Scientist: The target is a DUF4177 domain-containing protein from Bacillota: MAKRYKYESFTCINYDDMMETYNQMYAEDYQLIGYRLFKSSELYQKAVLTLYPRRKGVKKDGKGARSG

The starting nanobody, numbered sequentially along its chain, is: QVQLVESGGGLVQAGGSLRLSCAASGSTTGHNVFGWYRQAPGKERELVAAISSNGFTAYADSVKGRFTISRDNAKNTVYLQMNSLKPEDTAVYYCNFLMYLFSGGEFEENDYWGKGTPVTVSS

Here is the predicted structure of the unmutated complex.
């Protein structure tokens, strides 16, 4: 069957900002499989998240992904 | 749509202080980042300070320790406190807003700019 990974990208300030955004916007419905965080300007970073849907009815335990 | 209005610029002696404001109107929900850019005559616009909707900040090396960015979410306003000003800080200062929105099954980064507020630092 086809993979159901979801890839999201956005501008953020740093790692902590990326993770807070993940926790607020994605963590309820998606596991964070991996991420990349790289400079996009002098002060901005671009986050690229690799997300996988959580199973319905399964409680999440919130483990972080490896750094890229 | 988001509209940005800067204020607080002016003429100040070297070593002085100014506080810039940028009032945002319209929707500012979701993940977003405010930035303060500056542009001196004949030079490229440069990003000097940024703050995310989560409260994280970053500064260019040239202003670190002298400038402080902050935001007041209740007033939808971002500030730049500029201390220990130098003649090289002379520029037009622009407020920038990046908002990441989900629309139609796709995320897009929307980019908004103010008209600028001039700052002159005399020696």
């Amino acid at each position: 069957m086809a993979k159901r990974y979801k890839y999201e990208s956005f501008t953020c300030i740093n790692y902590d900002d990326m993770m807070e955004t993940y926790n607020q916007m994605y963590a309820e419905d998606y596991q964070l499989i991996g991420y990349r965080l790289f400079k996009s300007s002098e002060l901005y970073q671009k986050a690229v998240l690799t997300l996988y849907p959580r199973r319905k009815g399964v409680k999440k335990d919130g483990k972080g992904a490896r750094s890229g | 749509q988001v509209q940005l209005v800067e204020s607080g610029g002016g003429l100040v002696q070297a070593g002085g202080s100014l506080r810039l404001s940028c009032a945002a109107s319209g929707s500012t929900t979701g993940h977003n980042v405010f930035g303060w850019y500056r542009q001196a005559p004949g030079k490229e616009r440069e990003l000097v300070a940024a703050i995310s909707s989560n409260g994280f900040t970053a500064y260019a090396d040239s202003v670190k320790g002298r400038f402080t960015i902050s935001r007041d979410n209740a007033k939808n306003t971002v500030y730049l406190q500029m201390n220990s000003l130098k003649p090289e800080d002379t520029a037009v200062y622009y407020c920038n807003f990046l908002m990441y929105l989900f629309s139609g099954g796709e995320f897009e980064e929307n980019d908004y700019w103010g008209k600028g507020t001039p700052v002159t630092v005399s020696s």

Colleague: Every structure and outcome here is computed rather than measured, with designs judged by their predicted interfaces.

Scientist: In CDR2, the binder's Phe56 rests against target Ile13, Asp16 and Asp17. What does tryptophan in place of Phe56 do?

Colleague: It ranks about level, so the starting design remains the parent, the one we build on. The larger ring keeps those contacts, reaches target Asn14 and hydrogen-bonds to Glu20, but these additions bring no predicted benefit.

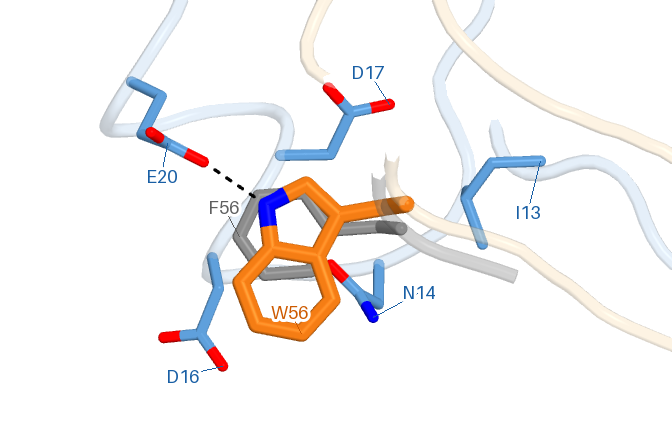
Tryptophan in place of binder Phe56, with the old side chain gray, the new one orange, and target Ile13, Asn14, Asp16, Asp17 and Glu20 blue. Only one of the repeated predictions is pictured each time, with dashes for its possible hydrogen bonds; some don't hold up in repeat predictions, and the text doesn't count them.

Scientist: Nearby, binder Ala58 touches Leu43 in a target loop. What about leucine in place of Ala58?

Colleague: That candidate ranks far lower and is dropped. It yields no reliable binding arrangement, so I can only infer that leucine needs more room than this spot offers.

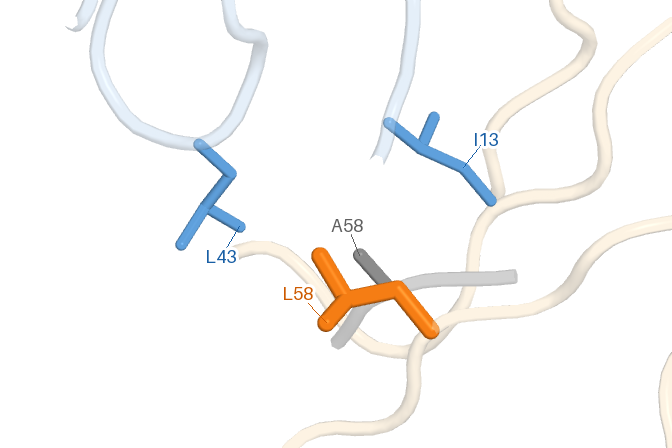
Leucine in place of binder Ala58, with target Ile13 and Leu43.

Scientist: Thr57, between those binder positions, only grazes target Ile13. How does serine in place of Thr57 fare?

Colleague: It ranks lower, so threonine stays. Serine still grazes Ile13, and binder Tyr100 gains contact with target Thr11 and Lys46. However, binder Ala50 leaves target Tyr44, and binder Glu109 loses its hydrogen bond to Thr11 and salt bridge with Lys46. Threonine's branched side chain may help set the binder's local shape.

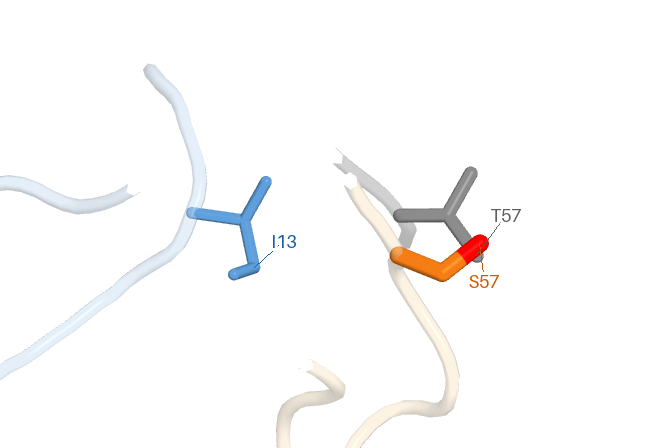
Serine in place of binder Thr57, with target Ile13.

Scientist: The binder's Ser52, in CDR2, hydrogen-bonds to Asp17 on the target's helix. Suppose we put aspartate in place of Ser52?

Colleague: The replacement is predicted to be severely damaging, and we keep the parent. No dependable complex emerges. The likely trouble is that a hydrogen-bond donor has become a negative charge facing another negative charge.

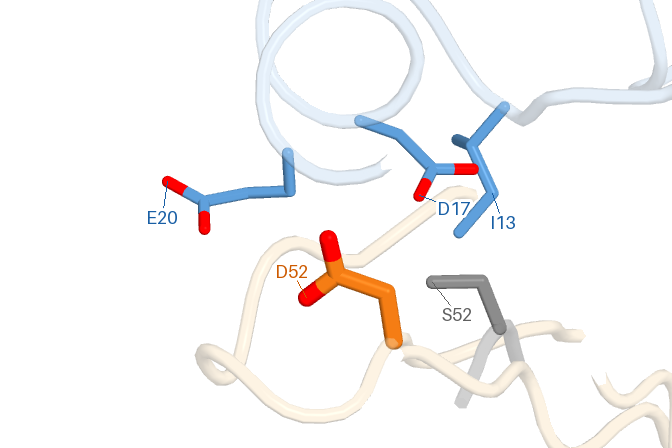
Aspartate in place of binder Ser52, with target Ile13, Asp17 and Glu20.

Scientist: Back at the contact with target Leu43, what happens with tryptophan in place of binder Ala58?

Colleague: It ranks far below the parent and is discarded. As with leucine, the binder cannot be placed with confidence. Both aliphatic and aromatic bulk fare badly, which suggests that this position needs a small side chain.

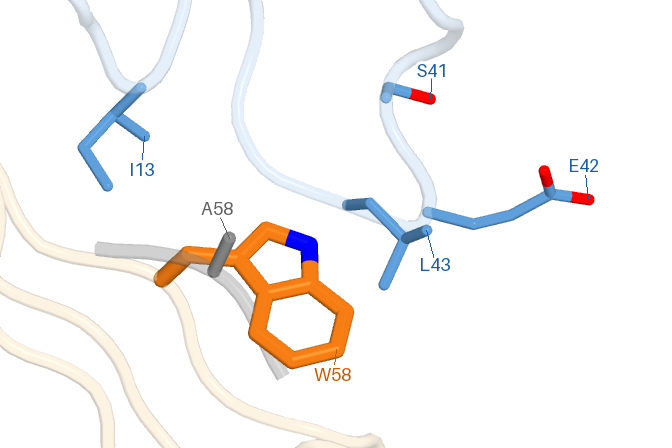
Tryptophan in place of binder Ala58, with target Ile13, Ser41, Glu42 and Leu43.

Scientist: In CDR3, binder Asn96 hydrogen-bonds to target Tyr44. What comes of valine in place of Asn96?

Colleague: It is predicted to be tolerated, with no gain, so the parent stands. Valine makes no lasting target contact. Binder Val33 and Ala50 also lose Tyr44, and binder Glu109 loses a hydrogen bond to target Thr11. New contacts may compensate, as Val33 meets target Cys12 and binder Tyr100 meets target Lys46.

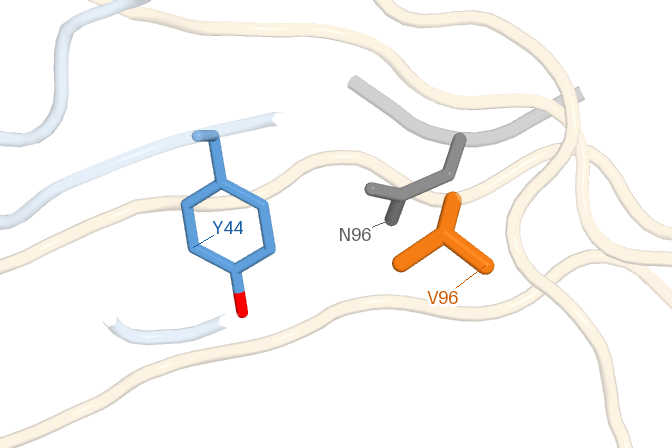
Valine in place of binder Asn96, with target Tyr44.

Scientist: Further along CDR3, binder Phe107 lies against Glu8 on a target strand. How about leucine in place of Phe107?

Colleague: This candidate ranks higher and becomes the parent. Leucine only brushes target Glu8, Ser9 and Tyr26, but binder Tyr100 now settles against target Thr11 and hydrogen-bonds to its backbone and side chain. The benefit may be indirect, with the change at 107 letting the loop position Tyr100 better.

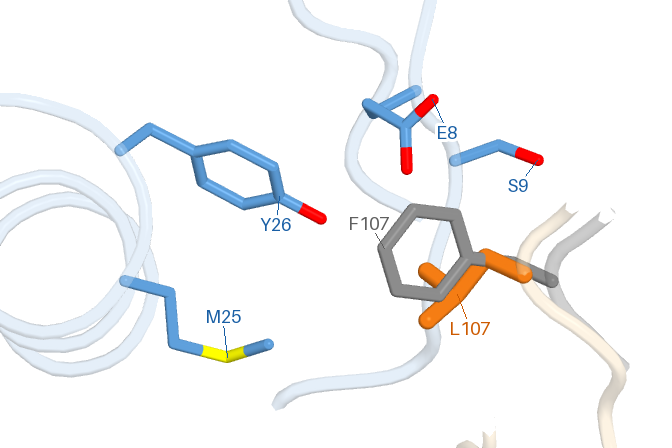
Leucine in place of binder Phe107, with target Glu8, Ser9, Met25 and Tyr26.

Scientist: Binder Asn54, in CDR2, hydrogen-bonds to target Thr21 and to both the backbone and side chain of Asp17, while touching Glu20. What does tyrosine in place of Asn54 give?

Colleague: A much lower rank, so asparagine stays. Tyrosine retains only the Glu20 contact, and binder Leu98 comes away from target Thr11. The long ring probably cannot reproduce the bonds that a compact amide makes with this helix.

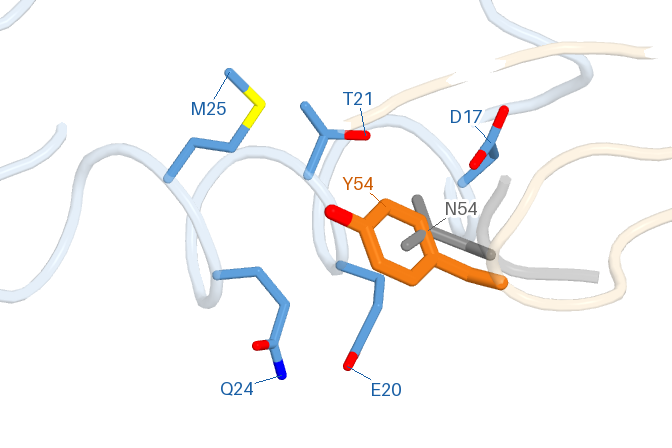
Tyrosine in place of binder Asn54, with target Asp17, Glu20, Thr21, Gln24 and Met25.

Scientist: Glu106 in the binder's CDR3 has no consistent contact with the target. And with isoleucine in place of Glu106?

Colleague: The rank hardly moves, and the parent is retained. Isoleucine does not engage the target either, which probably explains why trading a charge for a hydrophobic group matters so little.

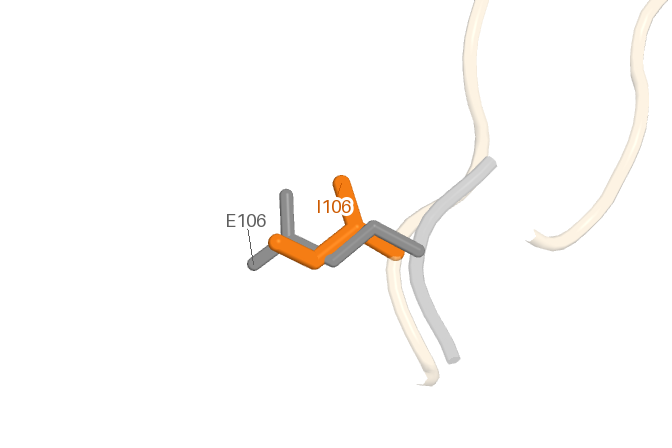
Isoleucine in place of binder Glu106, with no target residue near enough to draw.

Scientist: The parent's Tyr100, in CDR3, touches target Phe10 and Thr11 and hydrogen-bonds to the latter's backbone and side chain. What about phenylalanine in place of Tyr100?

Colleague: That is predicted to be highly damaging and is not kept. The ring now contacts target Ser9, Phe10, Lys46 and Val48, with a backbone hydrogen bond to Ser9, but the bonds to Thr11 are gone. Since only a hydroxyl is removed, that group appears to anchor the ring in a way the new packing cannot replace.

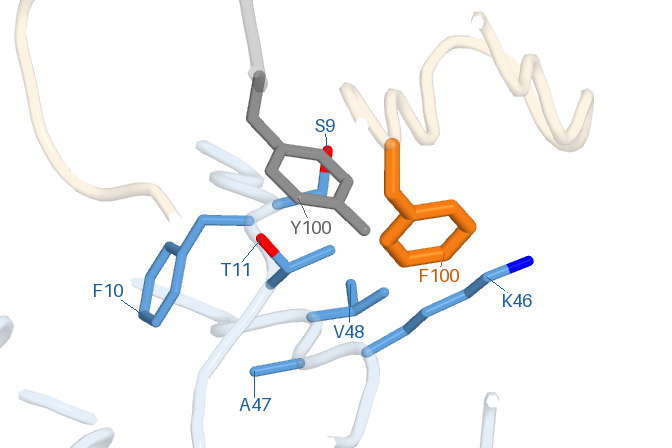
Phenylalanine in place of binder Tyr100, with the old binder overlaid on the new pose beside target Ser9, Phe10, Thr11, Lys46 and Val48.

Scientist: In CDR1, binder Val33 sits against target Tyr44. How does isoleucine in place of Val33 compare?

Colleague: It is predicted to be advantageous, so the parent now carries both Ile33 and Leu107. Isoleucine keeps Tyr44 and also reaches target Thr11 and Cys12. Its extra carbon plausibly fills space between the target's strand and loop while preserving valine's branched shape.

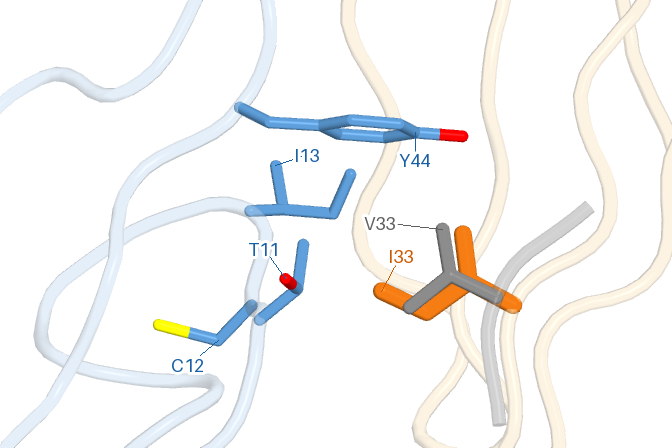
Isoleucine in place of binder Val33, with target Thr11, Cys12, Ile13 and Tyr44.

Scientist: Binder Leu98, in CDR3, also touches target Thr11. What happens with methionine in place of Leu98?

Colleague: The two rank about equally, and leucine stays. Methionine makes the same contact, so either hydrophobic side chain seems able to cover this patch.

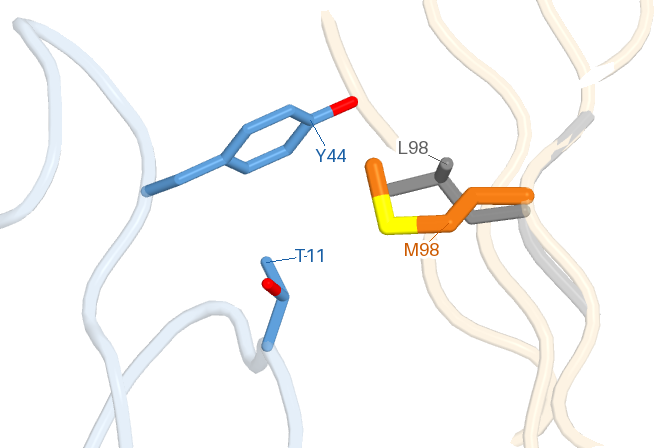
Methionine in place of binder Leu98, with target Thr11 and Tyr44.

Scientist: Binder Asn54 still bonds to target Asp17 and Thr21 and touches Glu20. What if we put aspartate in place of Asn54?

Colleague: The candidate ranks lower and is set aside. Aspartate still touches Glu20, but loses the hydrogen bonds and brings like charges together. Binder His31 also shifts from target Phe10, Thr11 and Thr21 toward Asp17 and Glu20. Matching asparagine's shape is apparently insufficient without its neutral, hydrogen-donating amide.

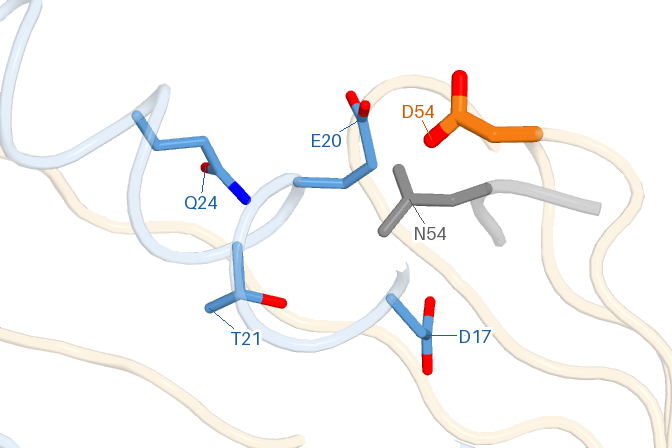
Aspartate in place of binder Asn54, with target Asp17, Glu20, Thr21 and Gln24.

Scientist: In the current parent, Leu107 rests on target Glu8 and Phe10. How does lysine in place of Leu107 do?

Colleague: It is predicted to be tolerated, without displacing the parent. Lysine hydrogen-bonds to the backbone and side chain of target Ser9, which may roughly offset the lost packing.

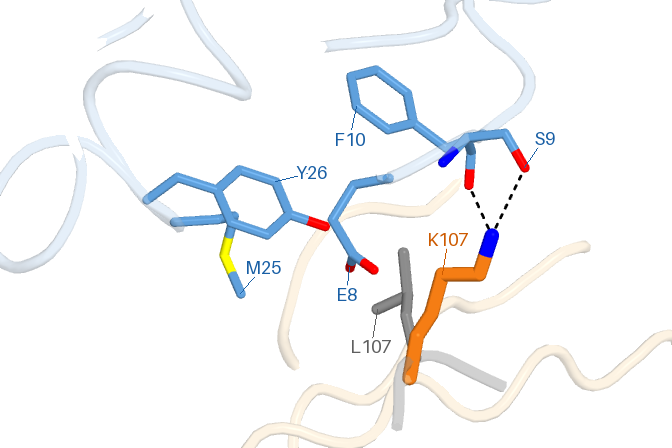
Lysine in place of binder Leu107, with target Glu8, Ser9, Phe10, Met25 and Tyr26.

Scientist: And tyrosine in place of Leu107, at that same contact with target Glu8 and Phe10?

Colleague: The rank is again essentially unchanged, so we keep leucine. Tyrosine lies against target Met25 and Tyr26 instead, while binder Leu98 gains target Tyr44 and binder Glu109 gains a hydrogen bond to target Thr11. Position 107 seems to have several comparable ways of meeting the target, so ring size alone is unlikely to explain phenylalanine's lower rank.

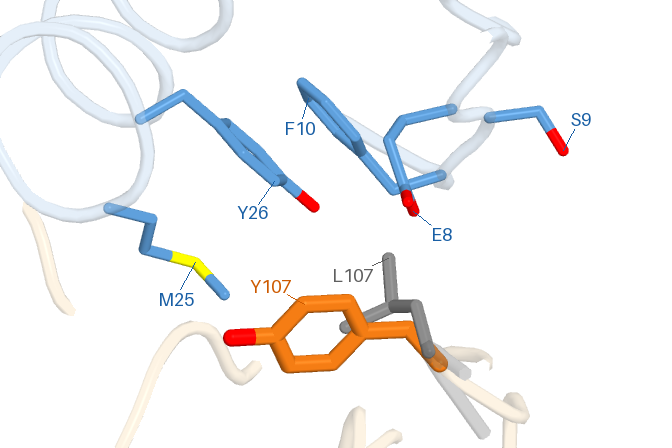
Tyrosine in place of binder Leu107, with target Glu8, Ser9, Phe10, Met25 and Tyr26.

Scientist: Ala50 in the binder's CDR2 contacts target Tyr44. What follows from proline in place of Ala50?

Colleague: It ranks alongside the parent and is not adopted. Proline touches target Ile13 and Leu43 as well as Tyr44, but binder Ile33 loses target Cys12. The gain and loss may cancel.

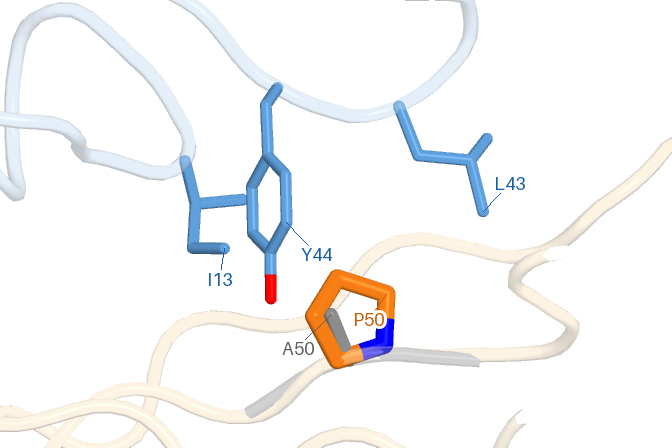
Proline in place of binder Ala50, with target Ile13, Leu43 and Tyr44.

Scientist: Returning to binder Ser52 and its hydrogen bond with target Asp17, what about leucine in place of Ser52?

Colleague: It ranks far lower, so serine remains. Leucine presses on target Ile13 and Asp17 without the hydrogen bond, and the binder shifts position. Binder His31 gives up target Phe10, Thr11 and Thr21 for Asp17 and Glu20. Together with the aspartate result, this suggests a need for a small, neutral donor.

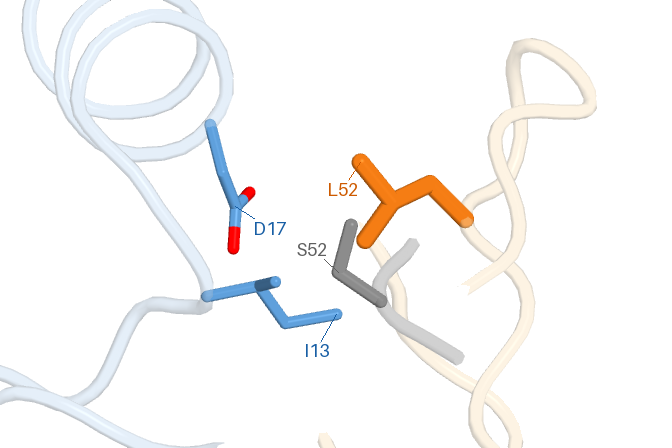
Leucine in place of binder Ser52, with target Ile13 and Asp17.

Scientist: Binder Asn54 has its bonds to target Asp17 and Thr21 and its contact with Glu20. How does glutamine in place of Asn54 fare?

Colleague: The replacement is predicted to be damaging, and the parent stays. Glutamine keeps Glu20 but hydrogen-bonds to target Gln24, further along the helix, instead of Asp17 and Thr21. The longer amide probably overshoots. Tyrosine, aspartate and glutamine all lose the same bonds, and all rank lower.

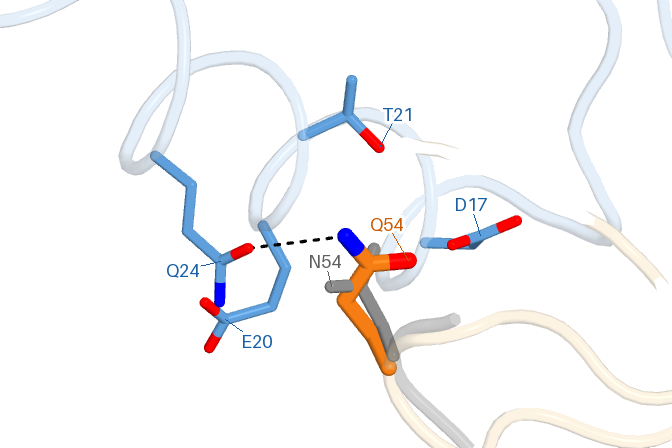
Glutamine in place of binder Asn54, with target Asp17, Glu20, Thr21 and Gln24.

Scientist: Binder Tyr59, in CDR2, just skims target Leu43. What does proline in place of Tyr59 do?

Colleague: It makes no appreciable difference to the rank and is not carried forward. Proline skims Leu43 too, and binder Asp61 gains a backbone hydrogen bond with target Glu42. The tyrosine ring seems to add little to this interface.

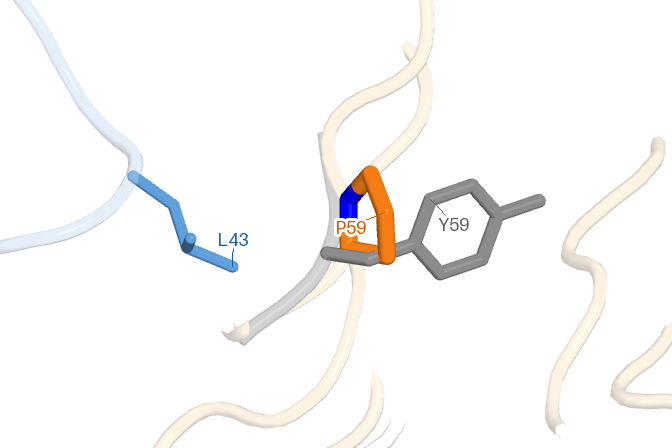
Proline in place of binder Tyr59, with target Leu43.

Scientist: Which design comes out best overall?

Colleague: The one with isoleucine in place of Val33 and leucine in place of Phe107, which ranks far higher than the start and has a confidently predicted interface: QVQLVESGGGLVQAGGSLRLSCAASGSTTGHNIFGWYRQAPGKERELVAAISSNGFTAYADSVKGRFTISRDNAKNTVYLQMNSLKPEDTAVYYCNFLMYLFSGGELEENDYWGKGTPVTVSS

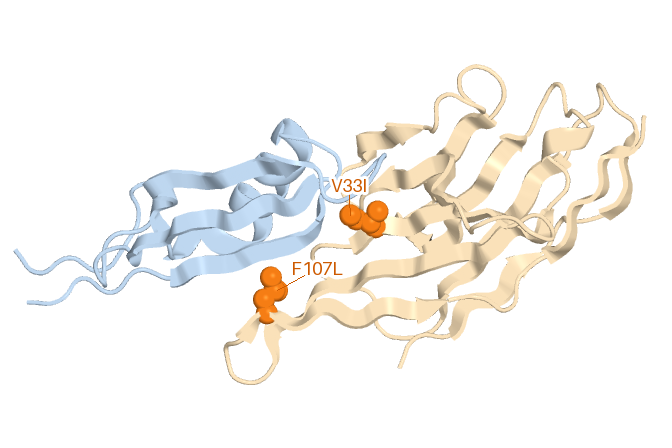
The whole final complex, with the target pale blue, the binder pale orange, and binder Ile33 and Leu107 as orange spheres.

Scientist: So what does this target want from a binder?

Colleague: The predictions favor precisely placed hydrogen bonds on the target's helix and strand. At the helix, that means a small hydroxyl at binder position 52 for target Asp17, and a short, neutral amide at 54 for Asp17 and Thr21. At the strand, it means binder Tyr100 with its hydroxyl on target Thr11. Binder His31 bridges both regions, though no candidate tests it.

Around those bonds, they favor closely fitted hydrophobic side chains: isoleucine at binder position 33 against target Thr11, Cys12 and Tyr44, and a small alanine at 58 against target Leu43. On the binder, threonine is preferred to serine at 57 and leucine to phenylalanine at 107, where lysine and tyrosine are also tolerated. Positions 50, 56, 59, 96, 98 and 106 each accept the one alternative tried.

The predictions argue against bulk at binder positions 52, 54 and 58, negative charge facing target Asp17 and Glu20, and removing the hydroxyl of binder Tyr100. Added contacts alone do not ensure a higher rank, especially when they come at the cost of those hydrogen bonds.